The target was a bacterial AsnC family transcriptional regulator: MDPETRLQTLRHISTEPTQRTLADKLGFSIGKTNYVLKALIDKGLVKAERFAQSSNKLGYRYILTPQGIRERIELTEKFIQRKREEYEQLTEELRDIQKADAGE

The starting nanobody, numbered sequentially along its chain, was: EVQLQASGGGFVQPGGSLRLSCAASGSTLSNYNVGWFRQAPGKEREFVSAIPMFENIESYYADSVKGRFTISRDNSKNTVYLQMNSLRAEDTATYYCAPVELTPGGLDYDYWGQGTQVTVSS

Predicted starting complex, target first:
Amino acid sequence: MDPETRLQTLRHISTEPTQRTLADKLGFSIGKTNYVLKALIDKGLVKAERFAQSSNKLGYRYILTPQGIRERIELTEKFIQRKREEYEQLTEELRDIQKADAGE
Amino acid sequence: EVQLQASGGGFVQPGGSLRLSCAASGSTLSNYNVGWFRQAPGKEREFVSAIPMFENIESYYADSVKGRFTISRDNSKNTVYLQMNSLRAEDTATYYCAPVELTPGGLDYDYWGQGTQVTVSS
């Protein structure tokens, strides 16, 4: 699983109450979403938890484990650093274009 | 995305047994929660049983089939089974299998594909 897929899944898992809404948010099929969820659970980053607030229904929700929270933080930091590097590169490119246009 | 195909239906006397199979092409069933559903003529489709994709979560059964039906999974054959024992006339229906979701509101499901006919008659 690529790091971007892992990060985006960890970001949205607790706010998207069903696998269908999570799949829609991620742009995945239901099958791919299930594959990703199972992989994150197998790695101990996510757990399926019995949702006890509904006395009339058996339900489950997916939550981040402490390891999952640490992984989300680490991935977020890596992507922020990548975006900073992209920003710096584009800023330098823009400056060079403006110099060339003004000074020919 | 995944297509599931039910098979193994037939004619059986009351008290008899059948084993239905649910197979997928192009996908690994171990990554899906799978449910069995049935529809008798003139009735709405109803839930029968489901097996979660997680090994530590119990399978689910409708009250009308508890103790008589057993759902199981064989990952080496990429197949889910429904073992139906002590069959009754009211079990006569077309049986379908489909992927299901585990949600905070309970099991959620859609179903597709062709079913397999089970007829229980003396």

All structures and binding effects described here were computed, not measured.

The first round made p.Thr103Asn in the binder's CDR3, where threonine had rested against target Thr18 and paired backbones with target Tyr60. Predicted binding improved, and the mutation was kept. Asparagine preserved both contacts and hydrogen-bonded to the backbone of target Gln19, displacing binder Glu101 from that role and perhaps anchoring the loop better.

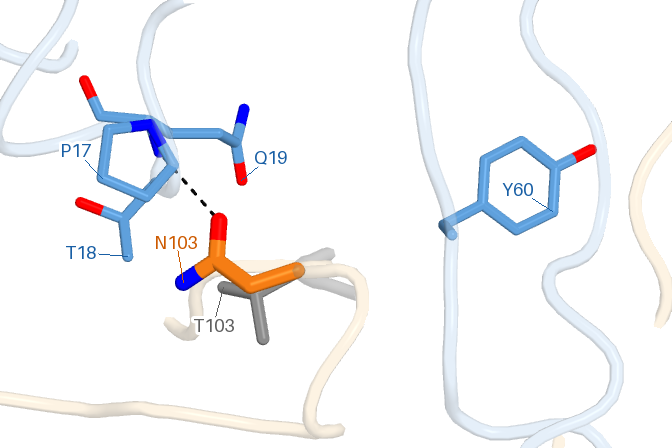
The p.Thr103Asn site, old side chain gray and new orange, with target Thr18, Gln19 and Tyr60 in blue. Throughout, dashed lines are the polar contacts of just the one model drawn; the discussion ignores those that don't recur across predictions.

Next came p.Asn33Gly in CDR1 and p.Leu102Ile in CDR3. Asn33 had grazed target Gln19, while Leu102 had bonded to it through the backbone and leaned on target Tyr60. Against the best design so far, the modelled hold was far looser. No reliable pose emerged, leaving the cause unresolved.

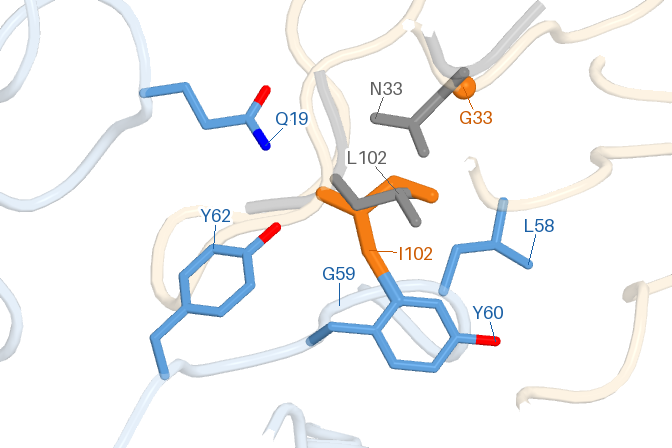
The p.Asn33Gly and p.Leu102Ile sites with target Gln19 and Tyr60.

The same lightly engaged binder asparagine was then changed alone. Introducing p.Asn33Leu brought a steep decline in predicted binding, with no trustworthy pose. The faint original contact could not explain this; asparagine may have supported the binder's loop shape.

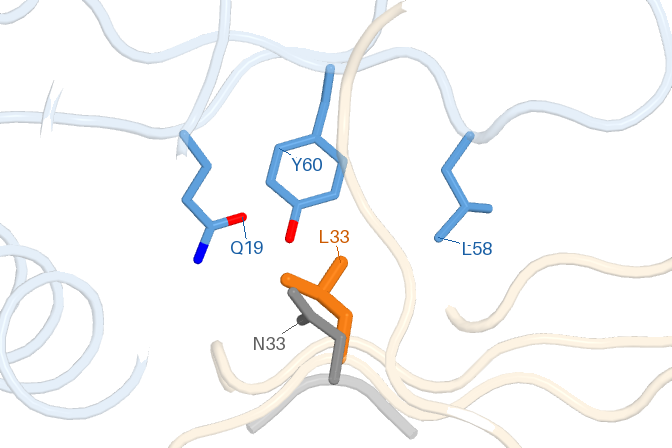
The p.Asn33Leu site with target Gln19, Leu58 and Tyr60.

The following round combined p.Ile57Leu in CDR2 with p.Glu101Lys and p.Pro104Glu in CDR3. Ile57 had touched target Tyr60, Glu101 had salt-bridged target Arg20, and Pro104 had nestled against target Phe51, Tyr60 and Arg61. Together the changes sharply decreased computed affinity. Placement was uncertain, but lysine beside an arginine plausibly caused repulsion.

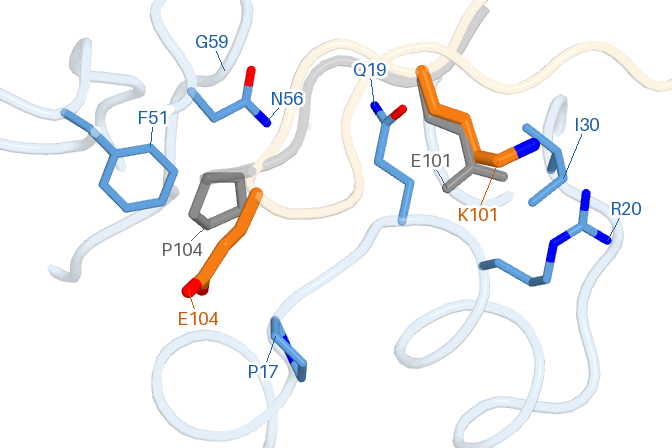
The p.Glu101Lys and p.Pro104Glu sites with target Gln19, Arg20 and Phe51.

With p.Tyr32His and p.Asp110Trp, the binder changed a CDR1 ring lying on target Ile30 and Gly31 and a CDR3 carboxylate paired with target Arg20. Predicted binding was impaired. Histidine retained only Ile30, and tryptophan met Arg20 without a salt bridge; either change could have mattered.

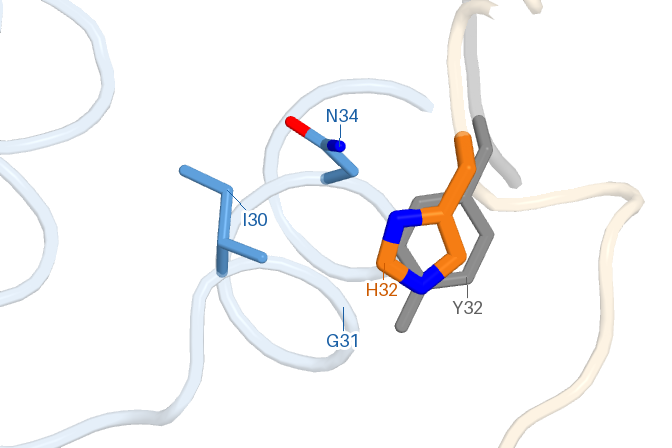
The p.Tyr32His site with target Ile30, Gly31 and Asn34.

In CDR3, p.Pro104Met and p.Gly105Tyr replaced the proline against target Phe51, Tyr60 and Arg61 and a glycine skimming target Gln53. The modelled grip was much looser than that of the best design so far. No dependable structure resulted, though replacing proline and glycine could have distorted a turn.

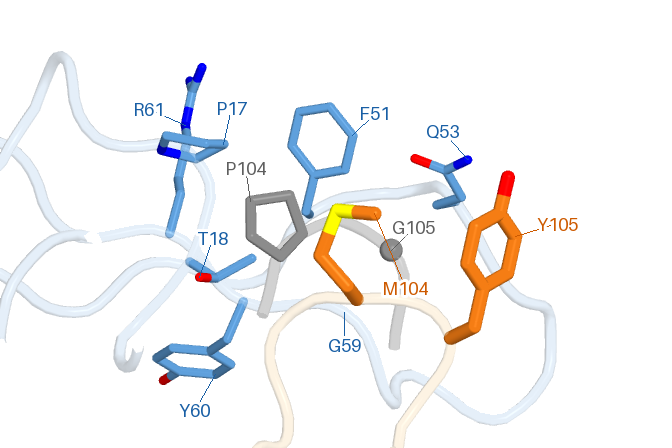
The p.Pro104Met and p.Gly105Tyr variant laid onto the earlier pose, with target Phe51, Gln53 and Tyr60.

Introducing p.Asn33Gln, which lengthened the binder amide that had grazed target Gln19, produced a decline in predicted binding. Glutamine reached target Tyr60, but binder Leu102 and Asn103 lost their hydrogen bonds to target Gln19. The extra length apparently disturbed neighbouring CDR3.

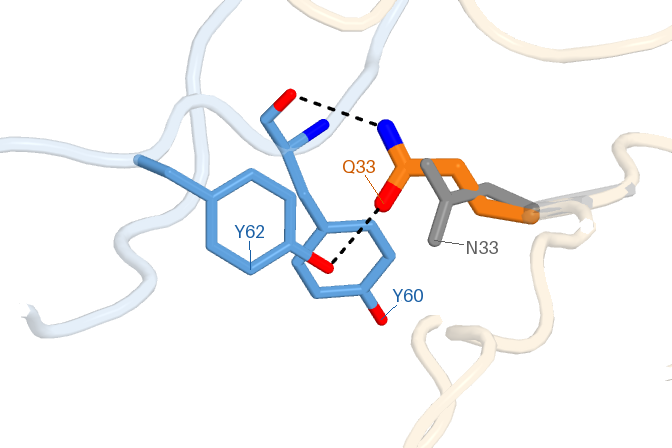
The p.Asn33Gln site with target Tyr60 and Tyr62, the old binder laid onto the new pose.

In CDR2, p.Phe54Leu and p.Ile57Leu came together. Phe54 had contacted target Lys38, Ile41 and Tyr62, and Ile57 target Tyr60. The pair increased computed affinity and was carried forward. Leu54 kept only Ile41, and Leu57 stayed on Tyr60. Elsewhere, binder Asn31 gained a hydrogen bond to target Lys38 and binder Phe47 met target Leu58, suggesting better overall seating.

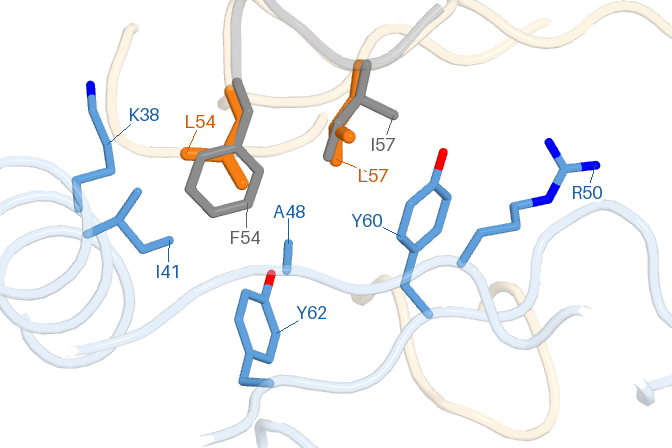
The p.Phe54Leu and p.Ile57Leu sites with target Lys38, Ile41, Tyr60 and Tyr62.

Then p.Gly105Phe and p.Gly106Leu replaced adjacent CDR3 glycines, the first backbone-bonded to target Asn56, the second brushing target Asn56, Leu58 and Gly59. Predicted binding was severely impaired. Phe105 found target Leu58, Leu106 had no lasting partner, and binder Leu102 and Asn103 lost their bonds to target Gln19, probably through loop rearrangement.

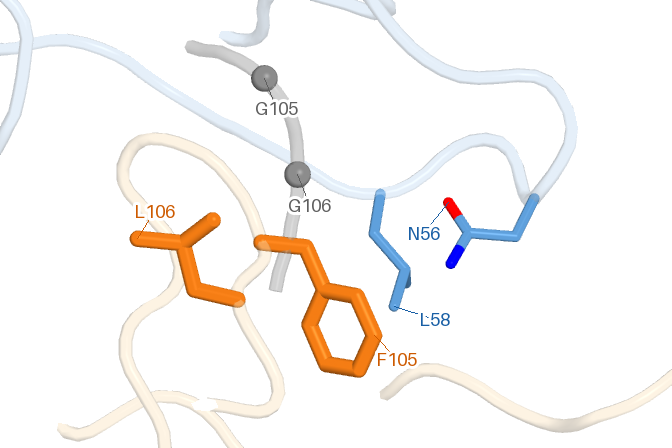
The p.Gly105Phe and p.Gly106Leu sites with target Asn56 and Leu58, the old binder laid onto the new pose.

Another round joined p.Tyr32Asp, p.Leu57Asp and p.Asp110Glu. The old residues had respectively engaged the target at Ile30 and Gly31, at Tyr60, and at Arg20. Compared with the best design so far, the expected hold was far weaker. No credible pose was found; placing charges against hydrophobic surfaces was a likely cost.

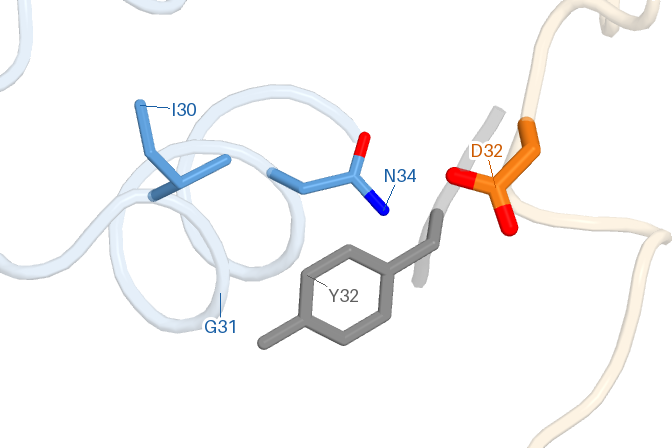
The p.Tyr32Asp site with target Ile30, Gly31 and Asn34.

Next were p.Asn31Leu and p.Asn103Gln. Binder Asn31 had contacted target Asn34, Tyr35 and Lys38, and binder Asn103 target Thr18, Gln19 and Tyr60. Introducing both gave a decline in predicted binding. Leucine could not hydrogen-bond to Lys38, and glutamine gained target Tyr62 but lost the backbone pairing with Tyr60. Those missing bonds may have outweighed the added packing.

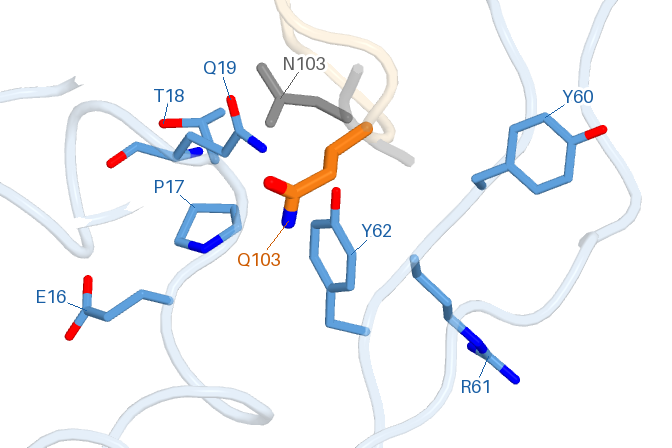
The p.Asn103Gln site with target Thr18, Gln19, Tyr60 and Tyr62.

The mutations p.Leu57Tyr and p.Leu107Ala replaced binder leucines resting on target Tyr60 and Leu58, respectively. They decreased modelled affinity. Tyrosine added target Ala48, but alanine made no stable contact, and binder Asn103 lost its bond to target Gln19. Weaker CDR3 support was one possible explanation.

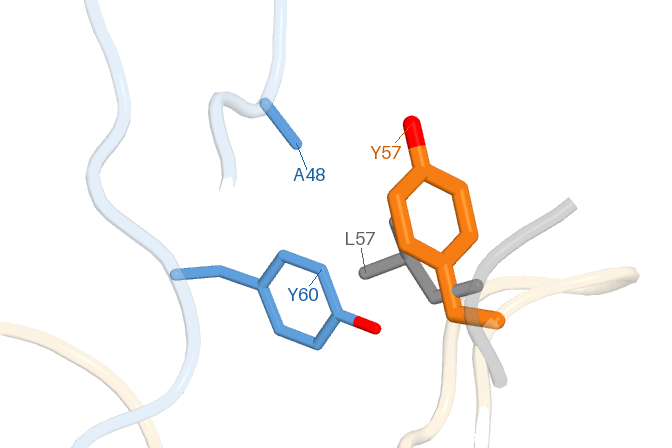
The p.Leu57Tyr site with target Ala48 and Tyr60.

On its own, p.Gly106Val replaced the binder glycine brushing target Asn56, Leu58 and Gly59. Binding was predicted to be impaired. Valine found no steady partner, while binder Leu102 and Asn103 lost their bonds to target Gln19. The loop seemingly shifted unfavorably in this sequence background.

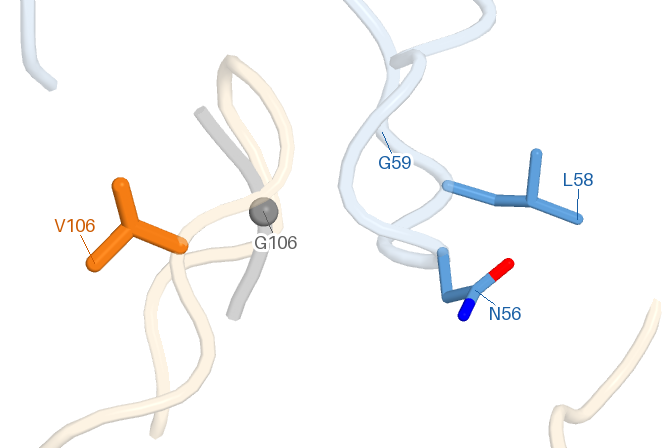
The p.Gly106Val site with target Asn56, Leu58 and Gly59.

The next round paired p.Glu101Asp with p.Asn103Ile. Glu101 had touched target Gln19, Arg20 and Ile30, and Asn103 had bonded to the target backbone at Gln19 and Tyr60. The computed hold was looser than that of the best design so far. Aspartate contacted target Thr18 and Gln19, while isoleucine offered packing without either hydrogen bond, probably a poor exchange beside exposed backbone.

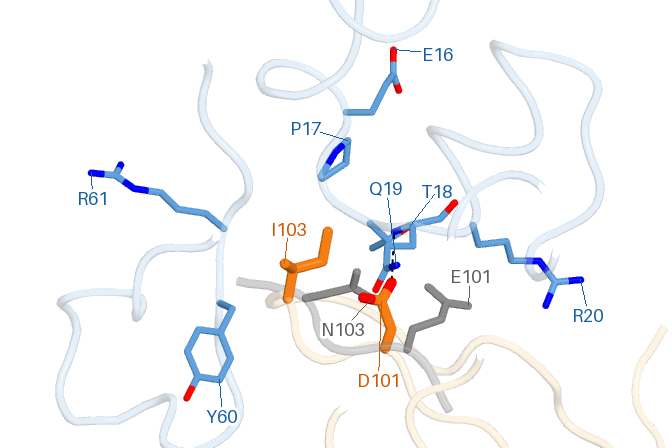
The p.Glu101Asp and p.Asn103Ile sites with target Thr18, Gln19, Arg20 and Tyr60.

Then p.Glu101Asp was combined with p.Tyr32Glu, replacing the ring that had covered target Ile30 and hydrogen-bonded to the backbone of target Gly31. The result was a large decline in predicted binding. Asp101 again settled on target Thr18 and Gln19, and Glu32 only skimmed target Gly31 and Asn34, suggesting that a carboxylate could not stand in for the ring.

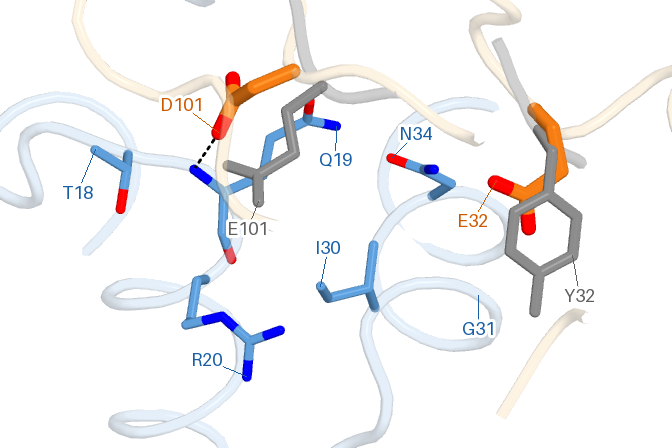
The p.Tyr32Glu and p.Glu101Asp sites with target Gln19, Arg20, Ile30 and Gly31.

Together, p.Asn31Ser, p.Glu101Asn and p.Leu107Gly shortened binder side chains whose respective target partners had included Lys38, Arg20 and Leu58. They greatly decreased expected affinity. The complex could not be modelled reliably, so no single loss could be blamed.

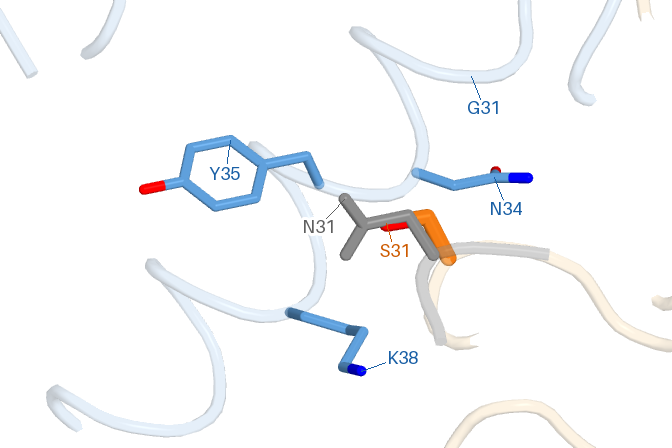
The p.Asn31Ser site with target Asn34, Tyr35 and Lys38.

Made alone, p.Tyr32Asp removed the binder's ring from target Ile30 and Gly31. Predicted binding was badly impaired. Aspartate merely grazed target Asn34. This isolated position 32, implying that tyrosine's broad, uncharged surface and hydrogen bond suited this helix.

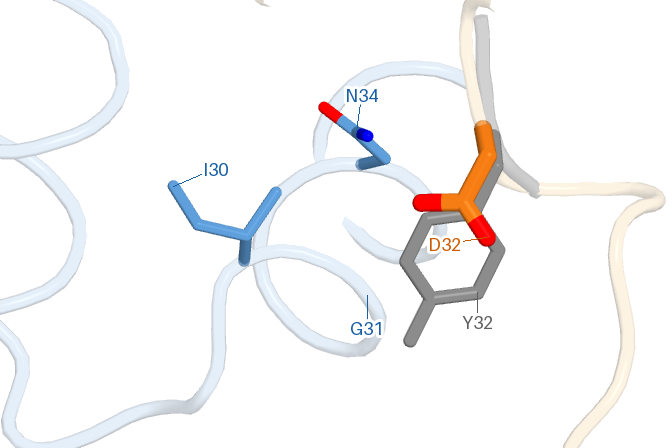
The p.Tyr32Asp site beside target Ile30, Gly31 and Asn34.

Another round combined p.Pro52Tyr in CDR2 with p.Gly106Val and p.Asp110Glu. Pro52 had lacked a steady partner, Gly106 had brushed target Asn56, Leu58 and Gly59, and Asp110 had salt-bridged target Arg20. Against the best design so far, the modelled hold was firmer, and all three were kept. Tyr52 lay against target Tyr60, whereas Val106 and Glu110 made no lasting contact. Binder Glu58 gained a salt bridge to target Arg50 and a backbone hydrogen bond to target Tyr60, while the framework left target Leu58. Closer CDR2 engagement probably helped, although no mutation could be credited alone.

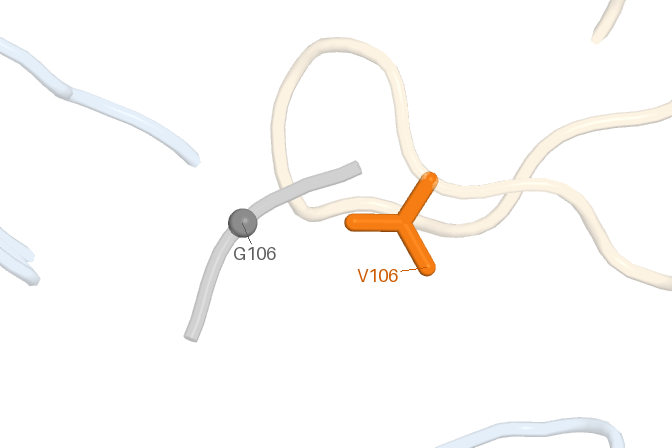
The p.Gly106Val site, the old binder laid onto the new pose, with no target residue near enough to draw.

That design was the best overall, predicted to bind far better than the start, with moderate confidence in its interface. It carried p.Pro52Tyr, p.Phe54Leu, p.Ile57Leu, p.Thr103Asn, p.Gly106Val and p.Asp110Glu: EVQLQASGGGFVQPGGSLRLSCAASGSTLSNYNVGWFRQAPGKEREFVSAIYMLENLESYYADSVKGRFTISRDNSKNTVYLQMNSLRAEDTATYYCAPVELNPGVLDYEYWGQGTQVTVSS

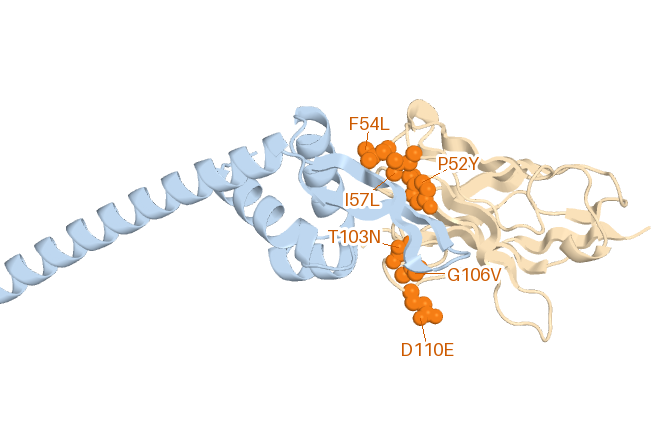
The final complex, target pale blue and binder pale orange, with side chains changed from the start as orange spheres.

The predictions favored a binder that engaged this target with all three loops. In CDR1, that meant the aromatic Tyr32 on target Ile30 and Gly31, the Asn31 amide bonded to target Lys38, and Asn33 left in place despite its scant contact. In CDR2, they favored leucines at 54 and 57 and tyrosine at 52, covering target Ile41, Ala48 and Tyr60, with acidic Glu58 facing target Arg50. In CDR3, they favored Glu101 against the target backbone at Gln19 and Arg20, and the nonpolar Leu102 and Pro104 along the target strand from Gly59 to Tyr62. Binder Asn103 helped when introduced, although its contacts did not persist in the final model, and the salt bridge from binder position 110 proved dispensable.

The predictions disfavored acids at binder position 32 and every replacement tried at 33, along with combinations that altered Glu101 or Pro104, trimmed Leu107, or put an aromatic ring at 105. Valine at 106 was disfavored alone yet accepted in company, so its value appeared to depend on the rest of the binder.